# Mutating a nanobody against a TraR/DksA family regulator

The target is a TraR/DksA family transcriptional regulator from a Verrucomicrobiae bacterium.

Target sequence: MTADTLQAYKQRLEAQLGEIRRAVSEHDQGLRDSHSTTVDFTGPDRASELEGLEVENRVLDSEENLIAKIEHALGRIDSGAYGLCEGCGEPIPEARLDAKPSVSLCVDCQSEKEAAEG

Starting nanobody, numbered sequentially along the chain: QVQLVETGGGLVQAGGSLRLSCAASGRTGGIYLMAWFRQAPGTEREFVALIYKRGKTQYADSVKGRFVISRDNDKNMAYLQMNSLKSEDTAIYYCGARTFGLGGGYPEGDEGYYWGQGTQVTVSS

Here is the predicted structure of the unmutated complex.
Amino acid sequence: MTADTLQAYKQRLEAQLGEIRRAVSEHDQGLRDSHSTTVDFTGPDRASELEGLEVENRVLDSEENLIAKIEHALGRIDSGAYGLCEGCGEPIPEARLDAKPSVSLCVDCQSEKEAAEG
Amino acid sequence: QVQLVETGGGLVQAGGSLRLSCAASGRTGGIYLMAWFRQAPGTEREFVALIYKRGKTQYADSVKGRFVISRDNDKNMAYLQMNSLKSEDTAIYYCGARTFGLGGGYPEGDEGYYWGQGTQVTVSS
Repeated sequence: MTADTLQAYKQRLEAQLGEIRRAVSEHDQGLRDSHSTTVDFTGPDRASELEGLEVENRVLDSEENLIAKIEHALGRIDSGAYGLCEGCGEPIPEARLDAKPSVSLCVDCQSEKEAAEG
Repeated sequence: QVQLVETGGGLVQAGGSLRLSCAASGRTGGIYLMAWFRQAPGTEREFVALIYKRGKTQYADSVKGRFVISRDNDKNMAYLQMNSLKSEDTAIYYCGARTFGLGGGYPEGDEGYYWGQGTQVTVSS
């Protein structure tokens, strides 16, 4: 992988990380605002609010998982290991990296990891 | 939580052979890489050989053509066949394993591995 290509992936990952961190901050502010003191202890509005909170918590968990993958990929760029599959040592196809620069596994190794995790 | 136990070390004459074994136990399902490193007194731990779960291997230049790494994924074992041994090969040999999610640099570096306790290999002239 050329130094120019590696720098381009690094810049994309840093930009994605900044965008996701802003989105997490905005979700946090939205959650605080949605918990204002107007309270309805019964009825469909409470059920809908609880479902909304569960969805937002799942979104926050997903964003934290993506942050971890991006930070891992940035660490691999810094160490010089970026672009090699962690599971088999072969190059990850550029098409896969272009689609999702934060991946650290080729498709086959990703499938094996998921099967091992159950 | 992966535990590694090395066996097969000992004393051997120069030109001789030894076979090291490494048994992995614990949460072994995520092991994608097993490796051998070695450390002589007063030196840093240095890379010897590695093998990926799918069989790709790499060797340090100093051991290419003399050492052969292999693994048995079903038994969670790795092996190092050491041939044509030299006095410079005298060291404590450590088995290492990397699991998905630990992160680390190039696999020839010593970061991101679980380690065994080591086994002594001594090559006499």

All complexes here are computer models, so the binding outcomes are predicted rather than measured.

## Step 1: p.Phe100Trp/p.Gly103Ala

The calculation favors this pair of CDR3 mutations over the starting nanobody, making it the reference, the design that the next step builds on and is compared with. Trp100 lies against target Gly87, Leu105 and Lys113, just as Phe100 does. Gly103 grazes target His72 and Glu86, whereas Ala103 has no lasting contact. The larger indole may cover the same patch more fully, but this step cannot separate the two mutations.

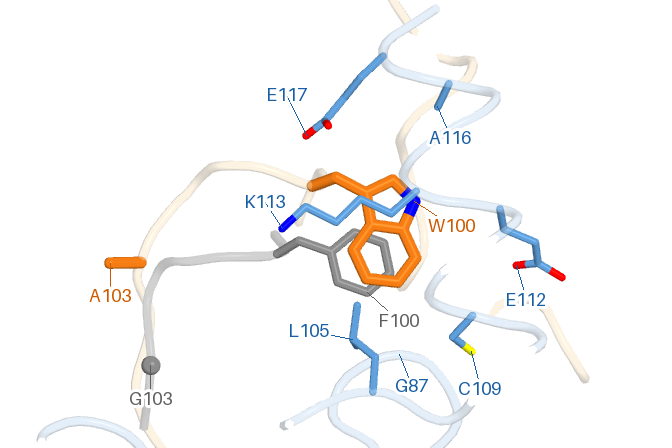
p.Phe100Trp/p.Gly103Ala, with old side chains in gray, new ones in orange and target residues, including Gly87, Leu105 and Lys113, in blue. These views use one predicted model apiece and draw its polar contacts as dashes; the text counts only contacts that most of the models share.

## Step 2: p.Tyr52Phe/p.Trp100Tyr

Together, these mutations are expected to reduce affinity sharply, and the reference stands. In the reference, Tyr52 of CDR2 rests on the target loop at Gly87, Cys88 and Gly89, and Trp100 also reaches Gly87. The variant removes a hydroxyl from one ring and shrinks the other. It cannot be placed reliably on the target, so there are no new contacts to show which change is responsible.

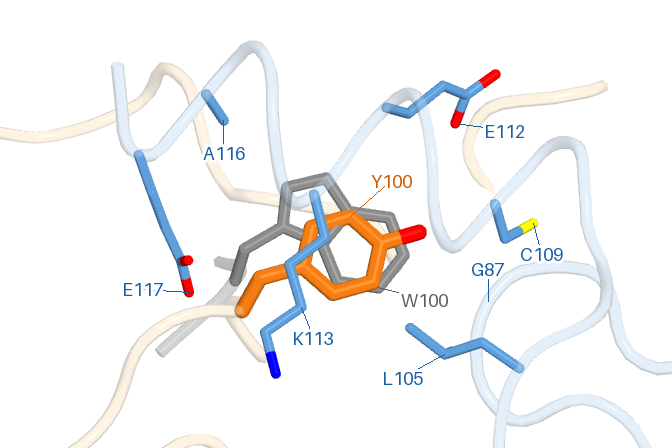
The p.Trp100Tyr mutation beside target residues including Gly87, Leu105 and Lys113.

## Step 3: p.Tyr52Phe

On its own, p.Tyr52Phe is favored by the calculation and joins the reference. Phe52 keeps the contacts with target Gly87, Cys88 and Gly89 and adds Glu86. In CDR3, Tyr106 moves from target Ala81 to Gly75 and Arg76, while binder Pro107 meets target Glu86.

Without its hydroxyl, the ring may settle more comfortably against the loop. The result also points to p.Trp100Tyr as the likely problem in step 2.

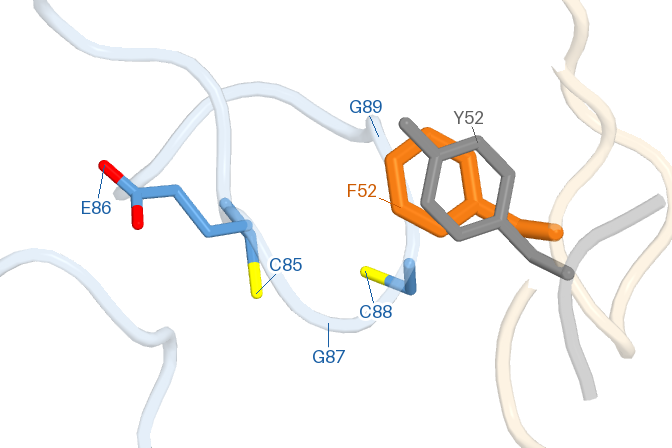
p.Tyr52Phe next to the target loop from Cys85 to Gly89.

## Step 4: p.Trp100Gly

The calculation strongly disfavors glycine here, so tryptophan stays. In the current reference, Trp100 spans target Gly87 and Leu105 in loops and Cys109, Glu112, Lys113 and Ala116 on a helix. Glycine has no side chain to cover that surface, and the variant finds no dependable binding orientation. This suggests that the indole is an anchor.

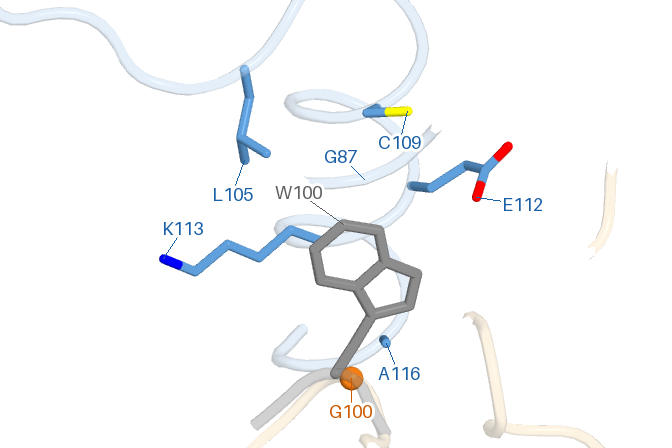
p.Trp100Gly overlaid on the reference pose, with target residues including Leu105, Cys109 and Lys113.

## Step 5: p.Lys53His/p.Leu102Gly

This double mutation is expected to enhance affinity, and both changes are carried forward. Lys53 in CDR2 has no consistent partner, whereas His53 hydrogen bonds to target Glu112. Binder position 102 makes no lasting contact as either leucine or glycine, and Trp100 loses touch with target Leu105.

The new hydrogen bond is a plausible source of the gain, since histidine presents its polar atoms on a shorter, less mobile side chain. Gly102 could also help by letting CDR3 bend differently.

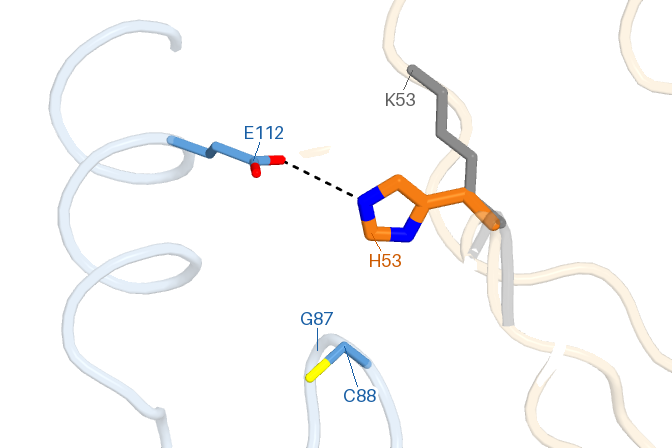
p.Lys53His with target Gly87, Cys88 and Glu112.

## Step 6: p.Tyr32Ser/p.Glu108Trp

A large reduction in affinity is predicted for this pair, and neither mutation is kept. In the reference, Tyr32 of CDR1 leans on target Gly87, and Glu108 of CDR3 forms a salt bridge with target Arg76. Serine removes the ring, while tryptophan replaces the negative charge with bulk. Modeling gives no trustworthy complex, and either loss, or both, could be the cause.

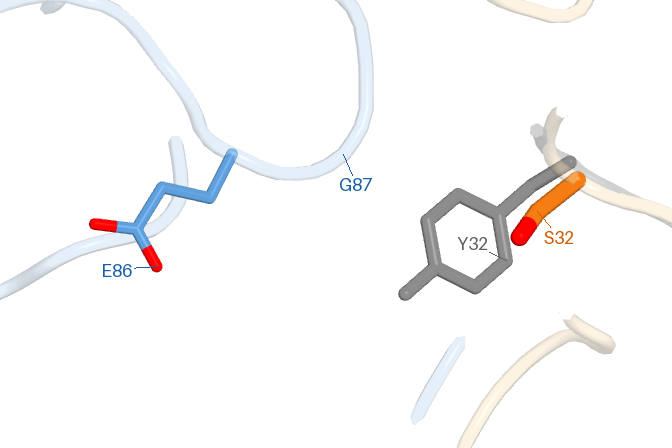
p.Tyr32Ser superimposed on the reference pose near target Glu86 and Gly87.

## Step 7: p.Gly101Tyr/p.Glu108Ala

These CDR3 mutations are disfavored by the calculation, leaving the reference unchanged. Tyr101 reaches target Ala116, which glycine does not, but Ala108 gives up the salt bridge to target Arg76. Binder Tyr106 loses its hydrogen bond to the target His72 backbone and its contact with Gly75, and binder Phe52 parts from target Glu86.

There are gains too: binder Lys56 bonds to the target's Gly89 backbone and Glu90, and Trp100 recovers target Leu105. They apparently fail to offset the losses, though the two mutations are not separated here.

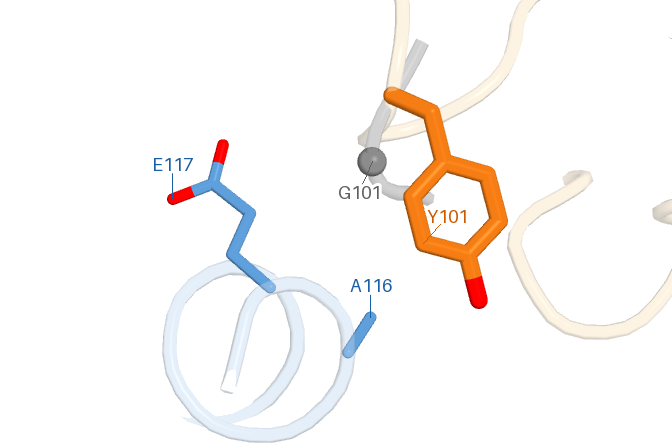
p.Gly101Tyr beside target Ala116 and Glu117.

## Step 8: p.Gly101Leu

Leucine at this position is expected to enhance affinity, and the variant becomes the reference. Where Gly101 makes no lasting contact, Leu101 lies against target Ala116 and Glu117, on the helix that Trp100 already touches. It probably extends the nonpolar contact over the alanine methyl group and the carbon portion of the glutamate. Position 101 therefore has room for a side chain, so step 7 more likely reflects the loss of Glu108 or a poor fit specific to tyrosine.

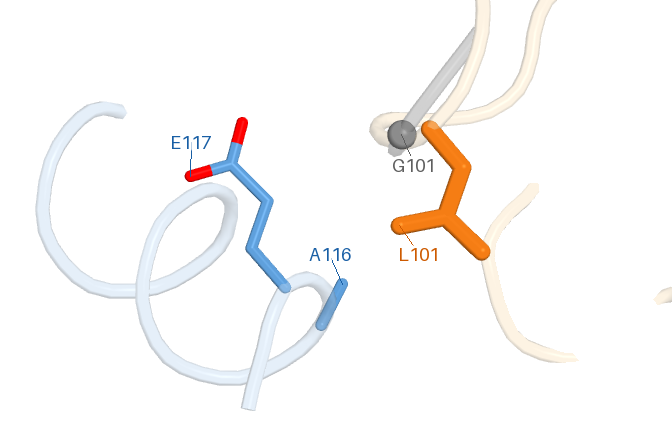
p.Gly101Leu beside target Ala116 and Glu117.

## Step 9: p.Trp100Arg

Arginine is heavily disfavored by the calculation and is not kept. Trp100 covers the target from Gly87 and Leu105 across to Ala116, while the Arg100 variant has no reliable placement. Arginine could in principle pair with target Glu112, but it would also bring positive charge near Lys113. Alongside the glycine and tyrosine results, this suggests that the patch needs a broad, rigid, mostly nonpolar face.

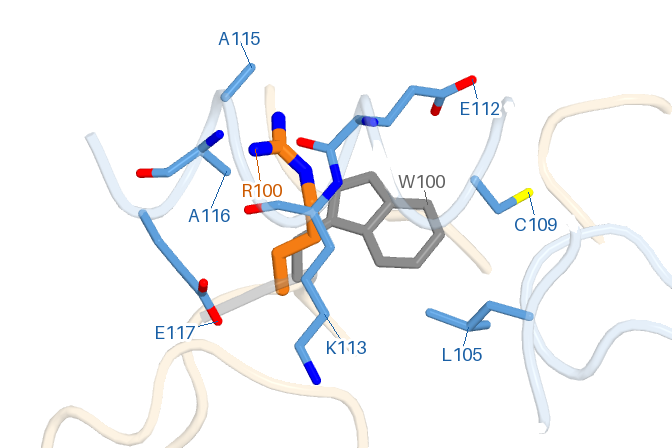
p.Trp100Arg overlaid on the reference pose, with target residues including Leu105, Glu112 and Lys113.

## Step 10: p.Ala103Gly

Restoring glycine leaves predicted affinity essentially unchanged, and the reference keeps Ala103. Neither residue engages the target consistently in this setting. Since the methyl group seems dispensable, the gain in step 1 probably comes from Trp100.

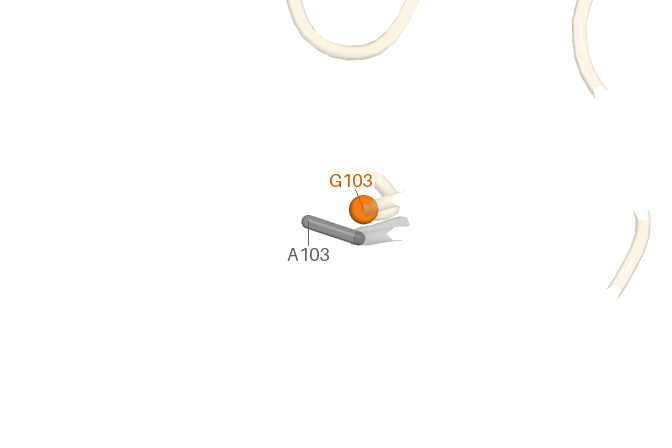
p.Ala103Gly, with no target residue near enough to draw.

## Step 11: p.Gly104Asn/p.Tyr106Asp

The calculation strongly disfavors this combination, so it is dropped. Binder position 104 has no regular partner before or after. Tyr106, however, lies along target His72, Gly75 and Arg76 and hydrogen bonds to the His72 backbone. Asp106 trades all of that for a salt bridge to Arg76, while binder Glu108 loses its own bridge to that arginine.

Binder Phe52 also loses target Glu86, although Lys56 pairs with target Glu90. Moving the Arg76 salt bridge to another residue seems to be poor compensation for removing a ring from the helix.

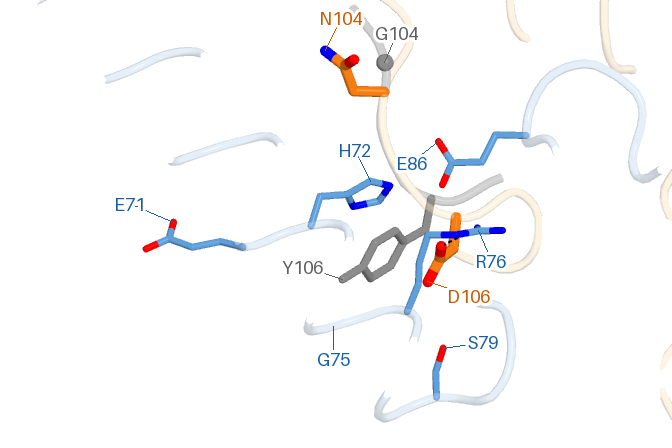
p.Gly104Asn/p.Tyr106Asp with target residues including His72, Gly75 and Arg76.

## Step 12: p.Gly104Asn/p.Asp110Glu

This pair is neither favored nor disfavored by the calculation, and the reference stays. Neither CDR3 position holds a contact with the target in either form, and glutamate preserves the charge of aspartate. Because Asn104 is tolerated here, p.Tyr106Asp is the likelier cause of the loss in step 11.

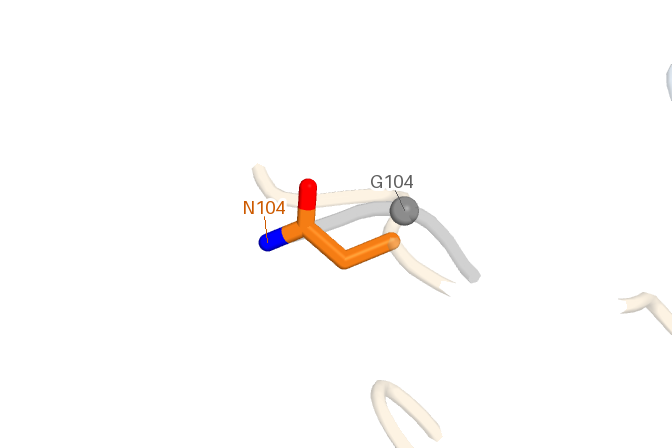
p.Gly104Asn, with no target residue within drawing range.

## Step 13: p.Leu33Ile/p.Gly104Asn

Affinity is expected to fall steeply with these two mutations, and they are set aside. Ile33 in CDR1 just brushes target Glu86, where Leu33 has no lasting contact, and Asn104 again finds no partner.

The nanobody shifts on the target. Its Phe52 loses target Glu86, its Trp100 loses target Glu112, and its Tyr106 loses the hydrogen bond to target His72. In exchange, binder Tyr32 meets target Glu86, and Lys56 bonds to the target Gly89 backbone. The shift may account for the loss, but contacts at the mutated sites do not explain why it happens.

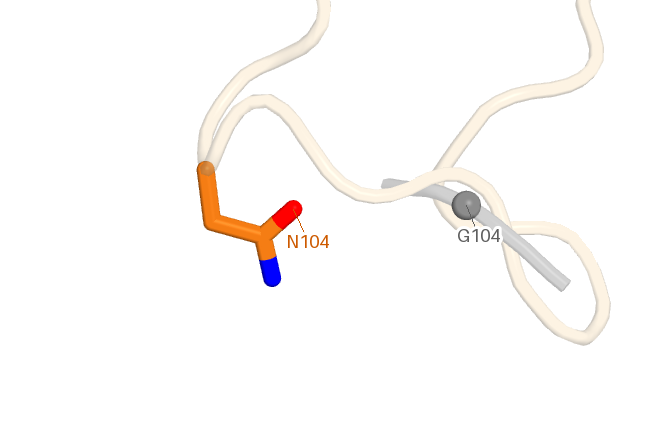
p.Gly104Asn with the reference binder overlaid on the variant's pose and no target residue close enough to show.

## Step 14: p.Phe52Leu

Leucine is disfavored by a wide margin in the calculation, so Phe52 remains. The phenyl ring covers the target loop from Glu86 to Gly89, whereas the leucine variant yields no convincing complex. A glycine-rich loop exposes its backbone, which probably suits a flat ring better than a branched chain. Hydrophobicity alone appears insufficient.

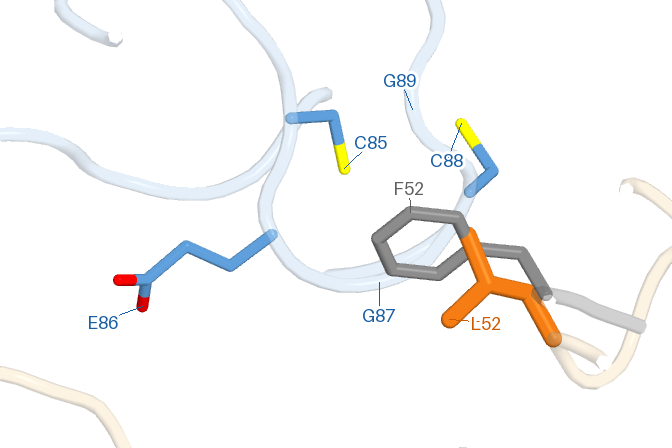
p.Phe52Leu at the target loop from Cys85 to Gly89.

## Step 15: p.Leu33Ile

Taken alone, this mutation makes no appreciable difference to predicted affinity and is not adopted. Ile33 again adds only a glancing contact with target Glu86. With Ile33 tolerated here and Asn104 tolerated in step 12, the loss in step 13 may arise from their combination, or from uncertainty in the modeled pose.

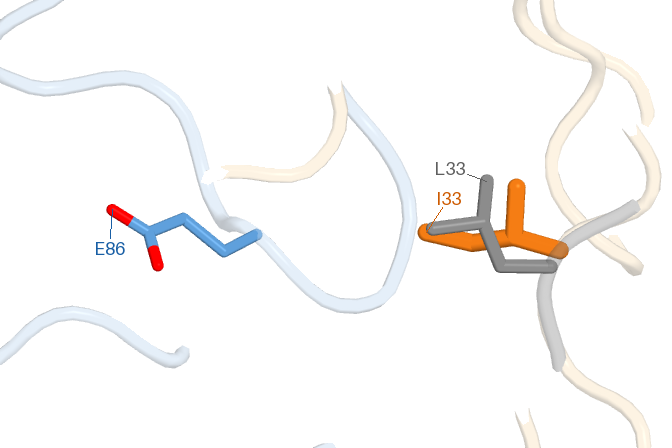
p.Leu33Ile near target Glu86.

## Step 16: p.Phe52Tyr/p.Tyr106Met

These mutations are expected to reduce affinity greatly, and the reference holds. Tyr52 keeps target Gly87 through Gly89 but loses Glu86, reversing the change seen in step 3. Met106 only skims target His72, without tyrosine's hydrogen bond or its contacts with Gly75 and Arg76. The salt bridge from binder Glu108 to target Arg76 also disappears, while binder Lys56 gains bonds to target Gly89 and Glu90. Both mutations plausibly contribute, in unknown proportions.

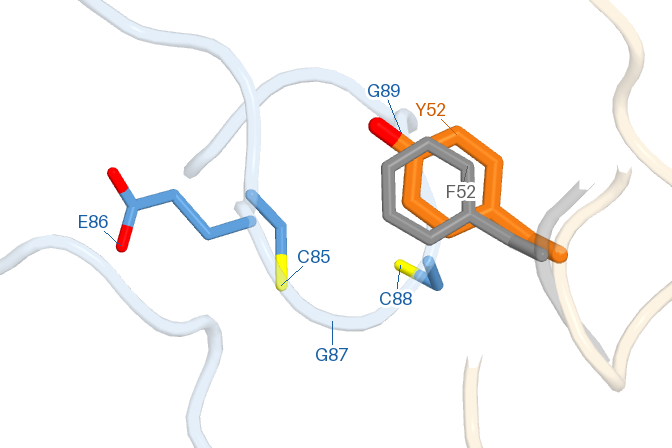
p.Phe52Tyr beside target residues Cys85 to Gly89.

## Step 17: p.His53Arg

The calculation disfavors arginine at position 53, so histidine is retained. In the reference, His53 hydrogen bonds to both target Glu112 and the Gly87 backbone. Arg53 holds no consistent contact, although binder Lys56 gains a salt bridge to target Glu90. As the original Lys53 also lacks a partner, this site seems to depend on hydrogen bond geometry more than positive charge.

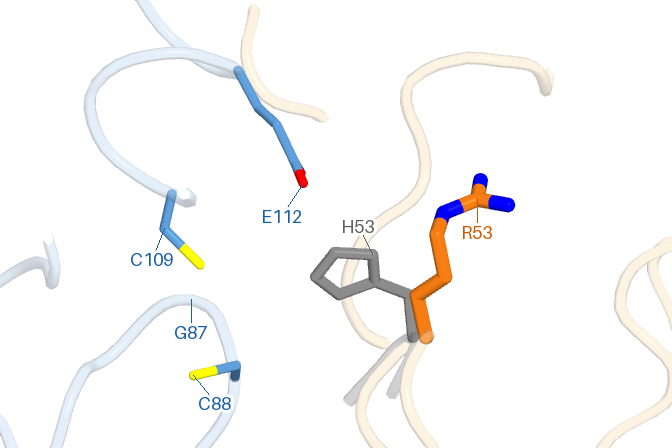
p.His53Arg with target Gly87, Cys88, Cys109 and Glu112.

## The resulting design

The best design is the reference from step 8, p.Tyr52Phe/p.Lys53His/p.Phe100Trp/p.Gly101Leu/p.Leu102Gly/p.Gly103Ala. The calculation strongly favors it over the starting nanobody, with moderate confidence in the modeled interface.

Final sequence: QVQLVETGGGLVQAGGSLRLSCAASGRTGGIYLMAWFRQAPGTEREFVALIFHRGKTQYADSVKGRFVISRDNDKNMAYLQMNSLKSEDTAIYYCGARTWLGAGGYPEGDEGYYWGQGTQVTVSS

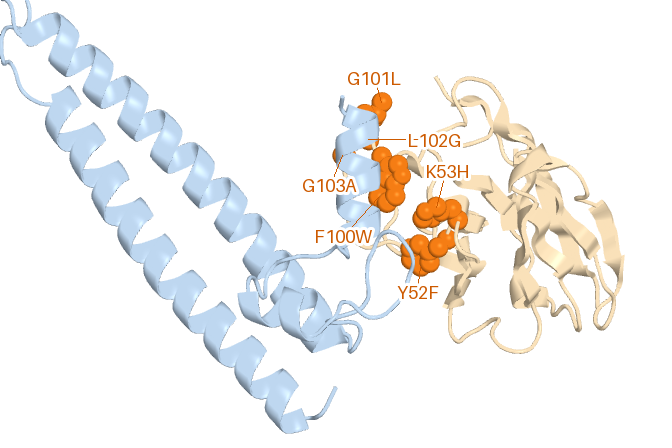
The final complex, with the target in pale blue, the binder in pale orange and side chains that differ from the start as orange spheres.

## What the predictions favor against this target

The predictions favor aromatic binder residues on three target surfaces. Trp100 spans the loops and the helix from Cys109 to Ala116, with Leu101 extending the coverage to target Glu117. Phe52 sets a ring without a hydroxyl against the target's Glu86 to Gly89 loop, which binder Tyr32 and Pro107 also touch. Tyr106 provides both a ring and a hydrogen bond at the target helix bearing His72.

Around these, the models favor well-placed polar groups: a compact histidine at 53 for target Gly87 and Glu112, and probably an acidic residue at 108 for target Arg76. The evidence for binder positions 32, 106 and 108 is less direct, because each is mutated only in pairs.

The predictions argue against shrinking or charging the aromatic anchors, and against long basic side chains at 53. A salt bridge from binder Lys56 to target Glu90 is no sign of progress by itself, since it appears only in disfavored variants. Binder positions 33, 103, 104 and 110 look more permissive, but combinations need checking, and Ile33 together with Asn104 is one to avoid.